Mutating a minibinder against an Activator of Hsp90 ATPase homologue 1/2-like C-terminal domain-containing protein

Target sequence: METTDKQTFGIYHTFWIRSTISKVFSAISSPEQLILWWPQKCSGKPEIGESYNFYFTPEYDWFGTVSKVEENKAFHIKMVDSDKDWDPTSFGFELEEDGTMVKVSFWHKGWENQNEHFKISSYCWAILLQGLKNYLEKGEVLPFEERS

Starting binder, 94 residues: RPRRLNPMGLDVDAHARRMERLFSSPLLHAVGDAMVAYADEESGGTLTEEDREFFWQLGANFYLVNDPGDITEPRLRAVAAEEWRERVAERAAR

Backbone model:
């Protein structure tokens, strides 16, 4: 077992969406839906080991590898080729039915520093995830330039 | 002055101003404080200062993402308990 002495930090968001679990799972894993609330363009398949591309701008054209996927339960990405701060990180979603809602547990872990980029990312995630919630509940899709 | 953007397209200066307004909210602080209080109960009063900072931030994040009507004591307690158990497990694995 490898041990790490290096402290890392994480961003965490827990929230509820008035939707079905299959719709939530599709929205957080399907490239065709990811582009409705997060990146400008996206490619990939929700299968372990598959490469996802998260394209934001010509300057920010990022890649990650699927590290976990359980249909309607979990979707995790390990960042690979992004930027200095995101490269060592992973993010993921865990889904659970809760009555007529879906409980979403989001995490973005492995940050080496709680620097300005970390703080901005935490806020950006909050805004983006609020957008995901609004998209699924109300059909609201913001233009890319307005999302975060 | 030109807009500064982060990788996710957020205007950095507009972001800073929005965060200042959000973190001035008494309700945000109340949710942060509540999350710490619930985690403290779950831990049997053993939270470190680092734990308190983590749980306060967790509560603030909870406020930022959820609609006000979805912020309830049972949900806050459940999240605090879940995250406390995870932090204990992570410590044991180190």
């Amino acid at each position: 077992m490898e041990t790490t002495d290096k402290q890392t930090f994480g961003i965490y968001h827990t929230f509820w969406i008035r939707s079905t679990i299959s719709k939530v799972f599709s929205a957080i894993s399907s490239p065709e839906q990811l582009i409705l609330w997060w990146p400008q363009k996206c490619s990939g398949k929700p299968e372990i080991g598959e490469s996802y591309n998260f394209y934001f701008t010509p300057e920010y054209d990022w890649f990650g590898t699927v590290s976990k996927v359980e249909e309607n339960k979990a979707f995790h990405i390990k960042m690979v080729d992004s930027d200095k701060d995101w490269d060592p990180t992973s993010f993921g979603f865990e889904l659970e039915e809760d009555g007529t809602m879906v409980k979403v547990s989001f995490w973005h872990k492995g940050w080496e520093n709680q620097n300005e980029h970390f703080k901005i990312s935490s806020y950006c995630w909050a805004i983006l995830l609020q957008g995901l919630k609004n998209y699924l509940e109300k059909g609201e899709v913001l233009p890319f330039e307005e999302r975060s | 002055r030109p807009r500064r953007l982060n990788p996710m397209g957020l205007d950095v200066d507009a972001h800073a101003r929005r965060m200042e307004r959000l973190f001035s909210s008494p309700l945000l602080h109340a949710v942060g404080d509540a999350m710490v209080a619930y985690a403290d109960e779950e831990s049997g009063g053993t939270l470190t200062e680092e734990d308190r900072e983590f749980f306060w931030q967790l509560g603030a994040n909870f406020y930022l993402v959820n609609d006000p009507g979805d912020i309830t004591e049972p949900r806050l307690r459940a999240v605090a308990a879940e995250e406390w158990r995870e932090r204990v497990a992570e410590r044991a694995a180190r």

The site spans a target strand, Y12 to W16, and a helical surface from H117 to E137. The binder's opening loop and helix 1 lie against that surface, while helix 3, the following loop and helix 4 cover the strand. Every structure and binding outcome here comes from computation rather than experiment.

Round 1 is V to I at position 79, in helix 4. The predicted interface is about as good as the start's, so the start remains the current lead. Isoleucine keeps valine's contact with target T14 and also reaches W16, without evident benefit.

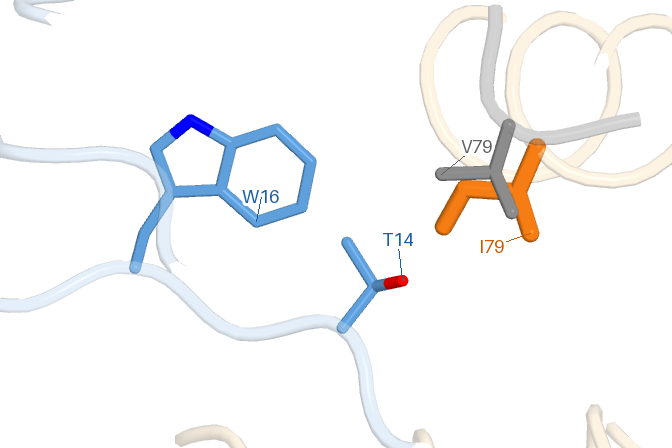
V to I at position 79 near target T14 and W16, with the old side chain gray, the new orange and target residues blue. The close-ups each come from a single predicted structure, whose polar contacts are dashed; the text goes by what most predictions agree on, which may be fewer bonds.

Round 2 is R to F at position 75, also in helix 4, and predicted binding is sharply down. Arginine lies against target W16, whereas phenylalanine sits against M101. Binder D67 also loses its salt bridge to target K133, which may add to the cost.

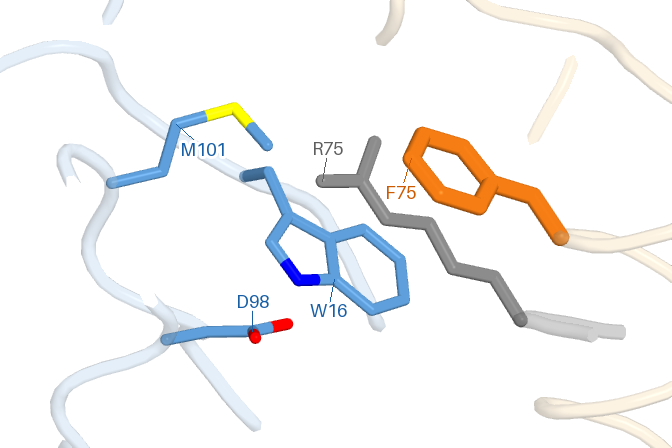
R to F at position 75, with target W16, D98 and M101.

In round 3, D to Y at position 70, in the loop after helix 3, is predicted to weaken binding. Salt bridges to target R18 and K133 give way to packing against W16 and M101, apparently a poor trade beside two positive charges.

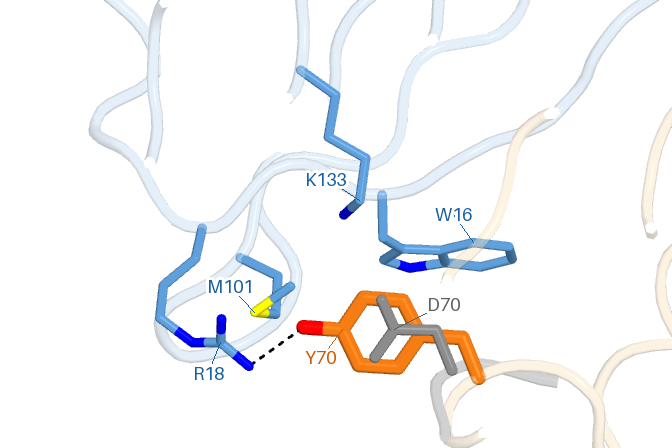
D to Y at position 70, with target W16, R18, M101 and K133.

Round 4 tries R to E at position 75, which in this model leaves the binder worse at binding. Glutamate loses the contact with target W16 and finds no lasting replacement.

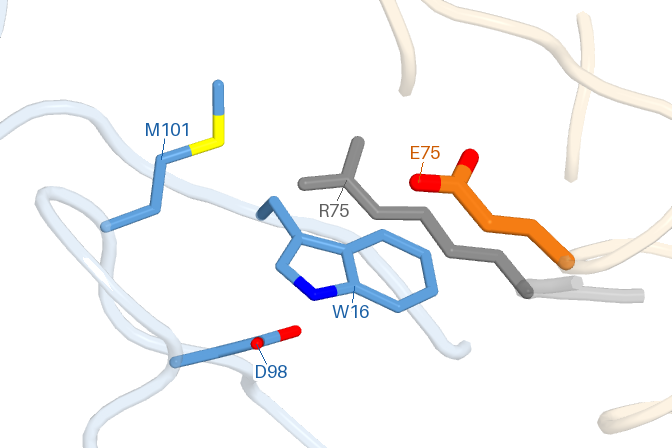
R to E at position 75, with target W16, D98 and M101.

Round 5 combines R to V at position 18, N to L at position 66 and E to D at position 82. The expected result is a much looser binder. Originally, binder R18 grazes target I127, N66 hydrogen-bonds to the target backbone at T14 and W16, and E82 pairs with target K103. The variant cannot be placed reliably, so no new contacts explain the drop.

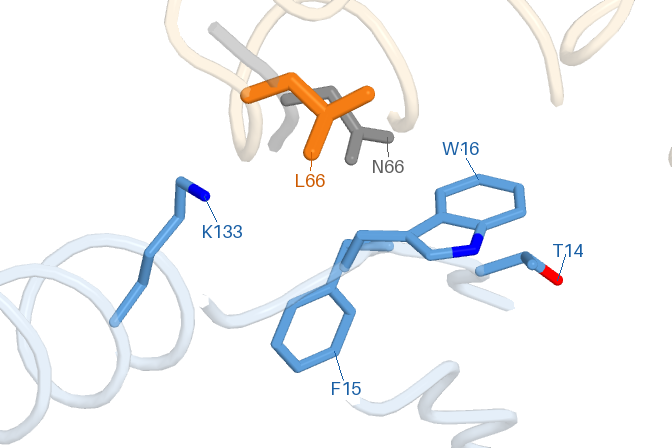
N to L at position 66, with target T14, F15, W16 and K133.

Take round 6: R to I at position 18, M to V at position 19 and N to E at position 66. Predicted binding hardly changes. Both new helix 1 residues touch target Y123. In the loop, glutamate keeps the hydrogen bond to the target's W16 backbone and pairs with target K133, perhaps offsetting the bridge that binder D67 loses.

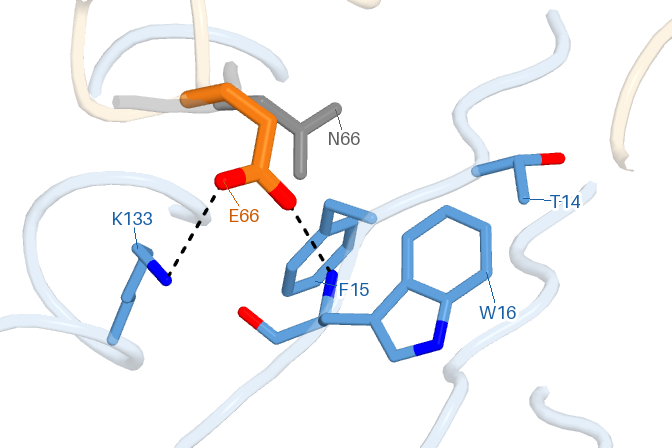
N to E at position 66, with target T14, F15, W16 and K133.

For round 7, V to E at position 65 in helix 3, the computed interface is about level with the current lead's. Valine nestles against target F15, A126 and L129. Glutamate gives up L129 but hydrogen-bonds to target H13, which may compensate.

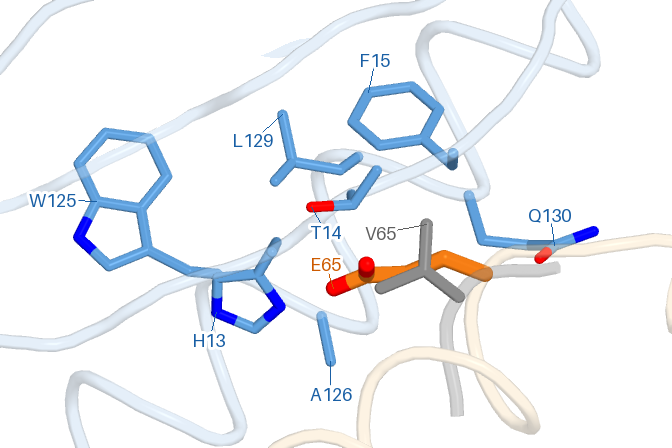
V to E at position 65, with target H13, F15, A126 and L129.

Round 8 brings R to V at position 18, N to L at position 66 and D to A at position 67. Modelled binding is far down, and the start still leads. Leucine's side chain cannot hydrogen-bond to the target strand, alanine drops the salt bridges to target R18 and K133, and valine makes no lasting contact. The polar losses are plausible causes, though none is isolated.

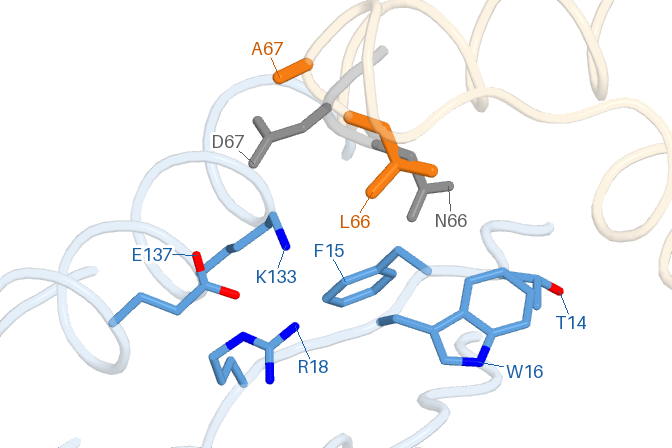
N to L at position 66 and D to A at position 67, with target T14, W16, R18 and K133.

In round 9, L to D at position 22, in helix 1, is predicted to make the design bind far better, and it becomes the current lead. Leucine has no stable target partner, while aspartate packs against target Y123 and hydrogen-bonds to it. Binder L64 now meets that tyrosine too. A carboxylate is a good acceptor for a tyrosine hydroxyl, which may explain the gain.

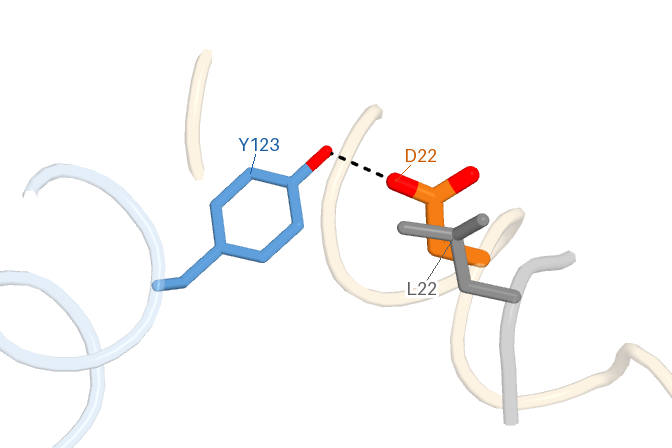
L to D at position 22, with target Y123.

Round 10 makes three mutations: R to Q at position 18, N to R at position 61 and E to H at position 82. In the model, they appear to leave binding worse. Glutamine hydrogen-bonds to target Y123 but leaves I127, and arginine preserves helix 3's bonds to target Y12 and S122. Histidine loses helix 4's salt bridge to target K103, a reasonable but unproven culprit.

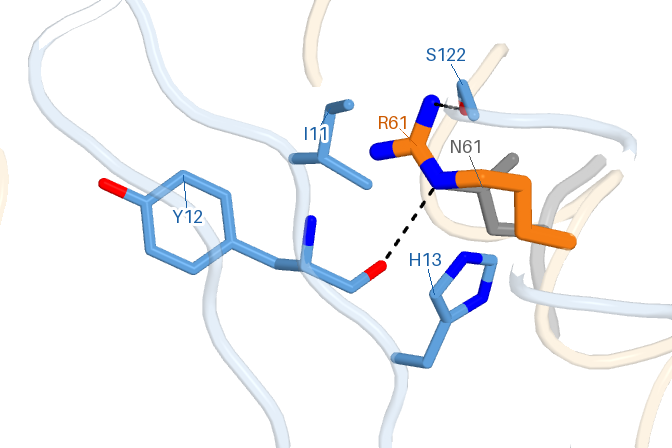
N to R at position 61, with target Y12, H13 and S122.

Round 11, V to W at position 65, is expected to give a much looser binder than the current lead. Tryptophan keeps valine's partners and adds target H13 and Q130, but neighbouring binder N66 loses its hold on target T14 and F15. The bulky ring probably disturbs that loop's fit.

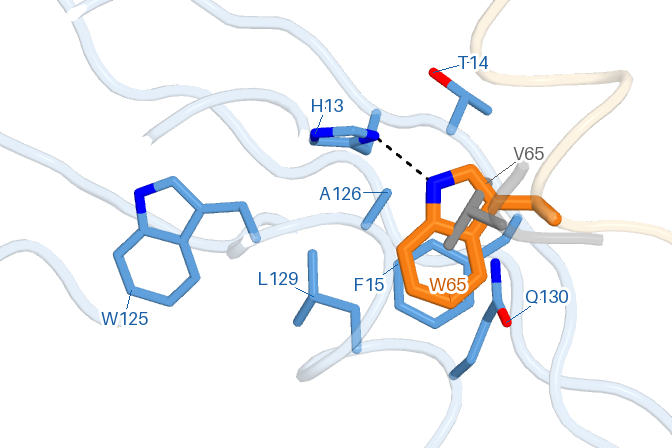
V to W at position 65, with target H13, T14, F15 and Q130.

Consider round 12: R to F at position 4, D to N at position 22 and D to K at position 70. Together they hurt predicted binding badly. Phenylalanine gives the opening loop contacts with target T57 and Y60, and asparagine still hydrogen-bonds to target Y123. Lysine forfeits the bridges to target R18 and K133 and may repel them, although the binder also shifts, which clouds the blame.

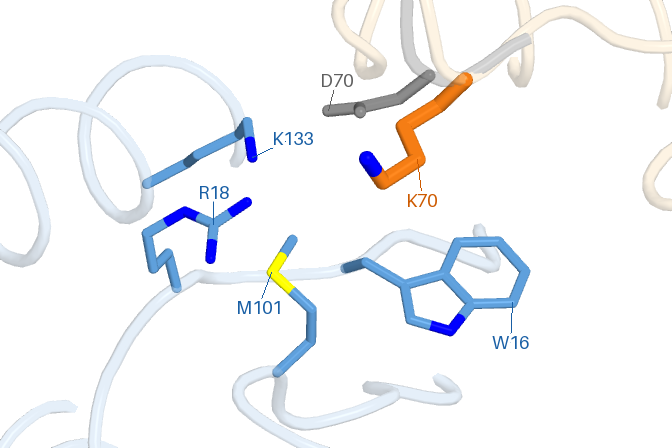
D to K at position 70, with target W16, R18 and K133.

With R to P at position 94 in round 13, the computed interface roughly equals the current lead's, and the mutation is not kept. Neither residue engages the target from the chain's end.

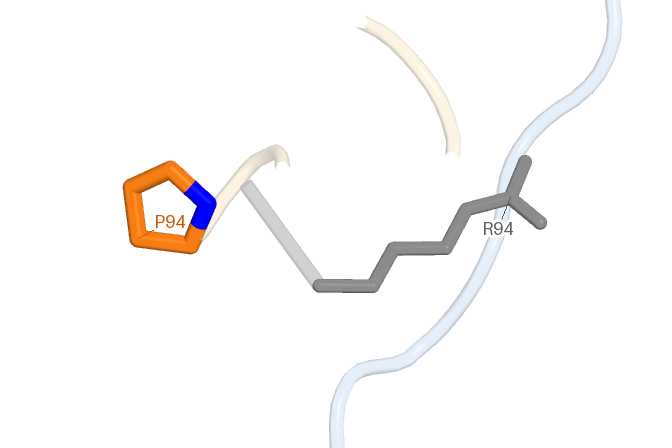
R to P at position 94, the old binder overlaid on the new pose, with no target residue near enough to draw.

Round 14 is D to S at position 22. Predicted binding is flat, and aspartate stays. Serine likewise touches and hydrogen-bonds to target Y123, suggesting that the bond matters more than the charge.

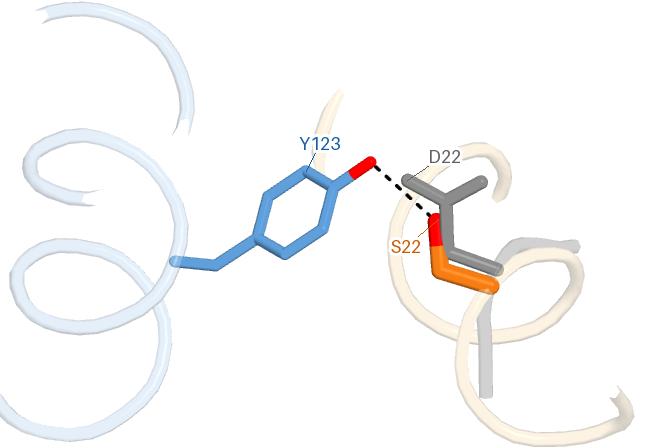
D to S at position 22, with target Y123.

In round 15, R to L at position 75 makes modelled binding worse. Leucine still touches target W16, so that contact alone seems insufficient. Elsewhere, binder D70 loses target K133 and binder V79 loses target T14, hinting that arginine helps seat this region.

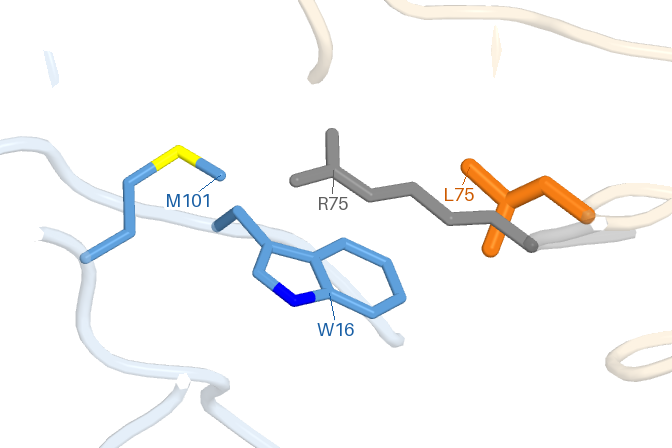
R to L at position 75, with target W16 and M101.

Round 16 combines G to I at position 9, E to M at position 83 and R to S at position 94. In this model they leave the design better at binding, and it becomes the current lead. Where glycine only brushes the target, isoleucine packs the opening loop against target I120 and C124. Methionine in helix 4 firms up a glancing contact with target Y12, while serine finds no partner. Added hydrophobic packing is the likely benefit, but no single mutation can take the credit.

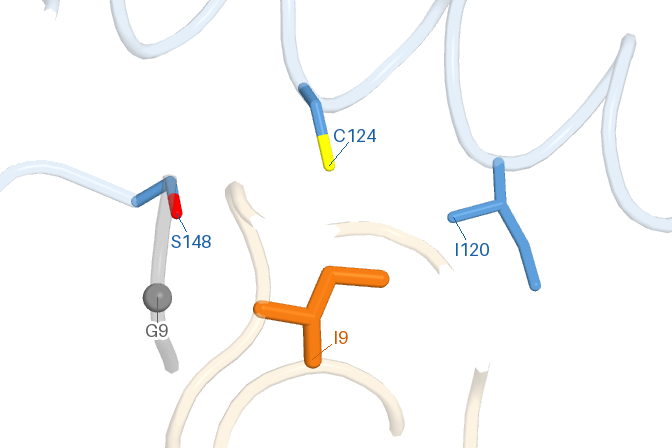
G to I at position 9, the old binder overlaid on the new pose, with target I120, C124 and S148.

The best design overall carries I9, D22, M83 and S94, and is predicted to bind far better than the start. Its sequence is: RPRRLNPMILDVDAHARRMERDFSSPLLHAVGDAMVAYADEESGGTLTEEDREFFWQLGANFYLVNDPGDITEPRLRAVAAEMWRERVAERAAS

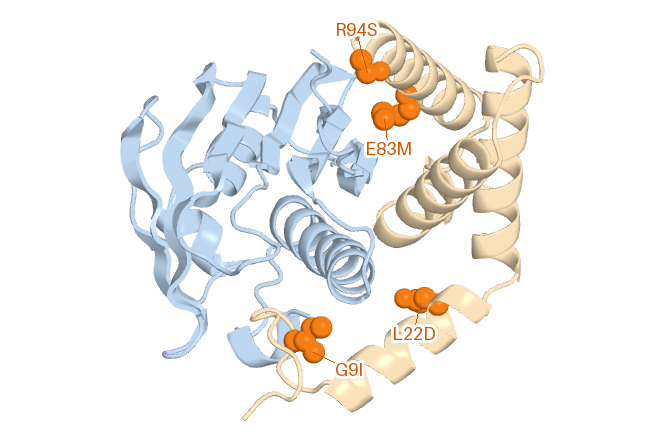
The final complex, target pale blue and binder pale orange, with side chains that differ from the start as orange spheres.

On the target's helical surface, the predictions favor a small hydrogen-bonding residue, aspartate or serine, at binder position 22, facing target Y123. The best design also sets hydrophobic M8 and I9 around target C124. Along the strand, they favor a modestly sized residue at binder position 65, a side chain at 66 that can hydrogen-bond to the target backbone, and arginine at 75. Aspartate at 70 suits the nearby positive charges. Acids at 67 and 82 and methionine at 83 also look useful, though only from combined mutations.

The things to avoid, by these predictions, are tryptophan at 65, tyrosine at 70, and phenylalanine, glutamate or leucine at 75, and probably also leucine at 66 and lysine at 70. Extra packing seems to pay only where it spares the polar contacts in the loop after helix 3.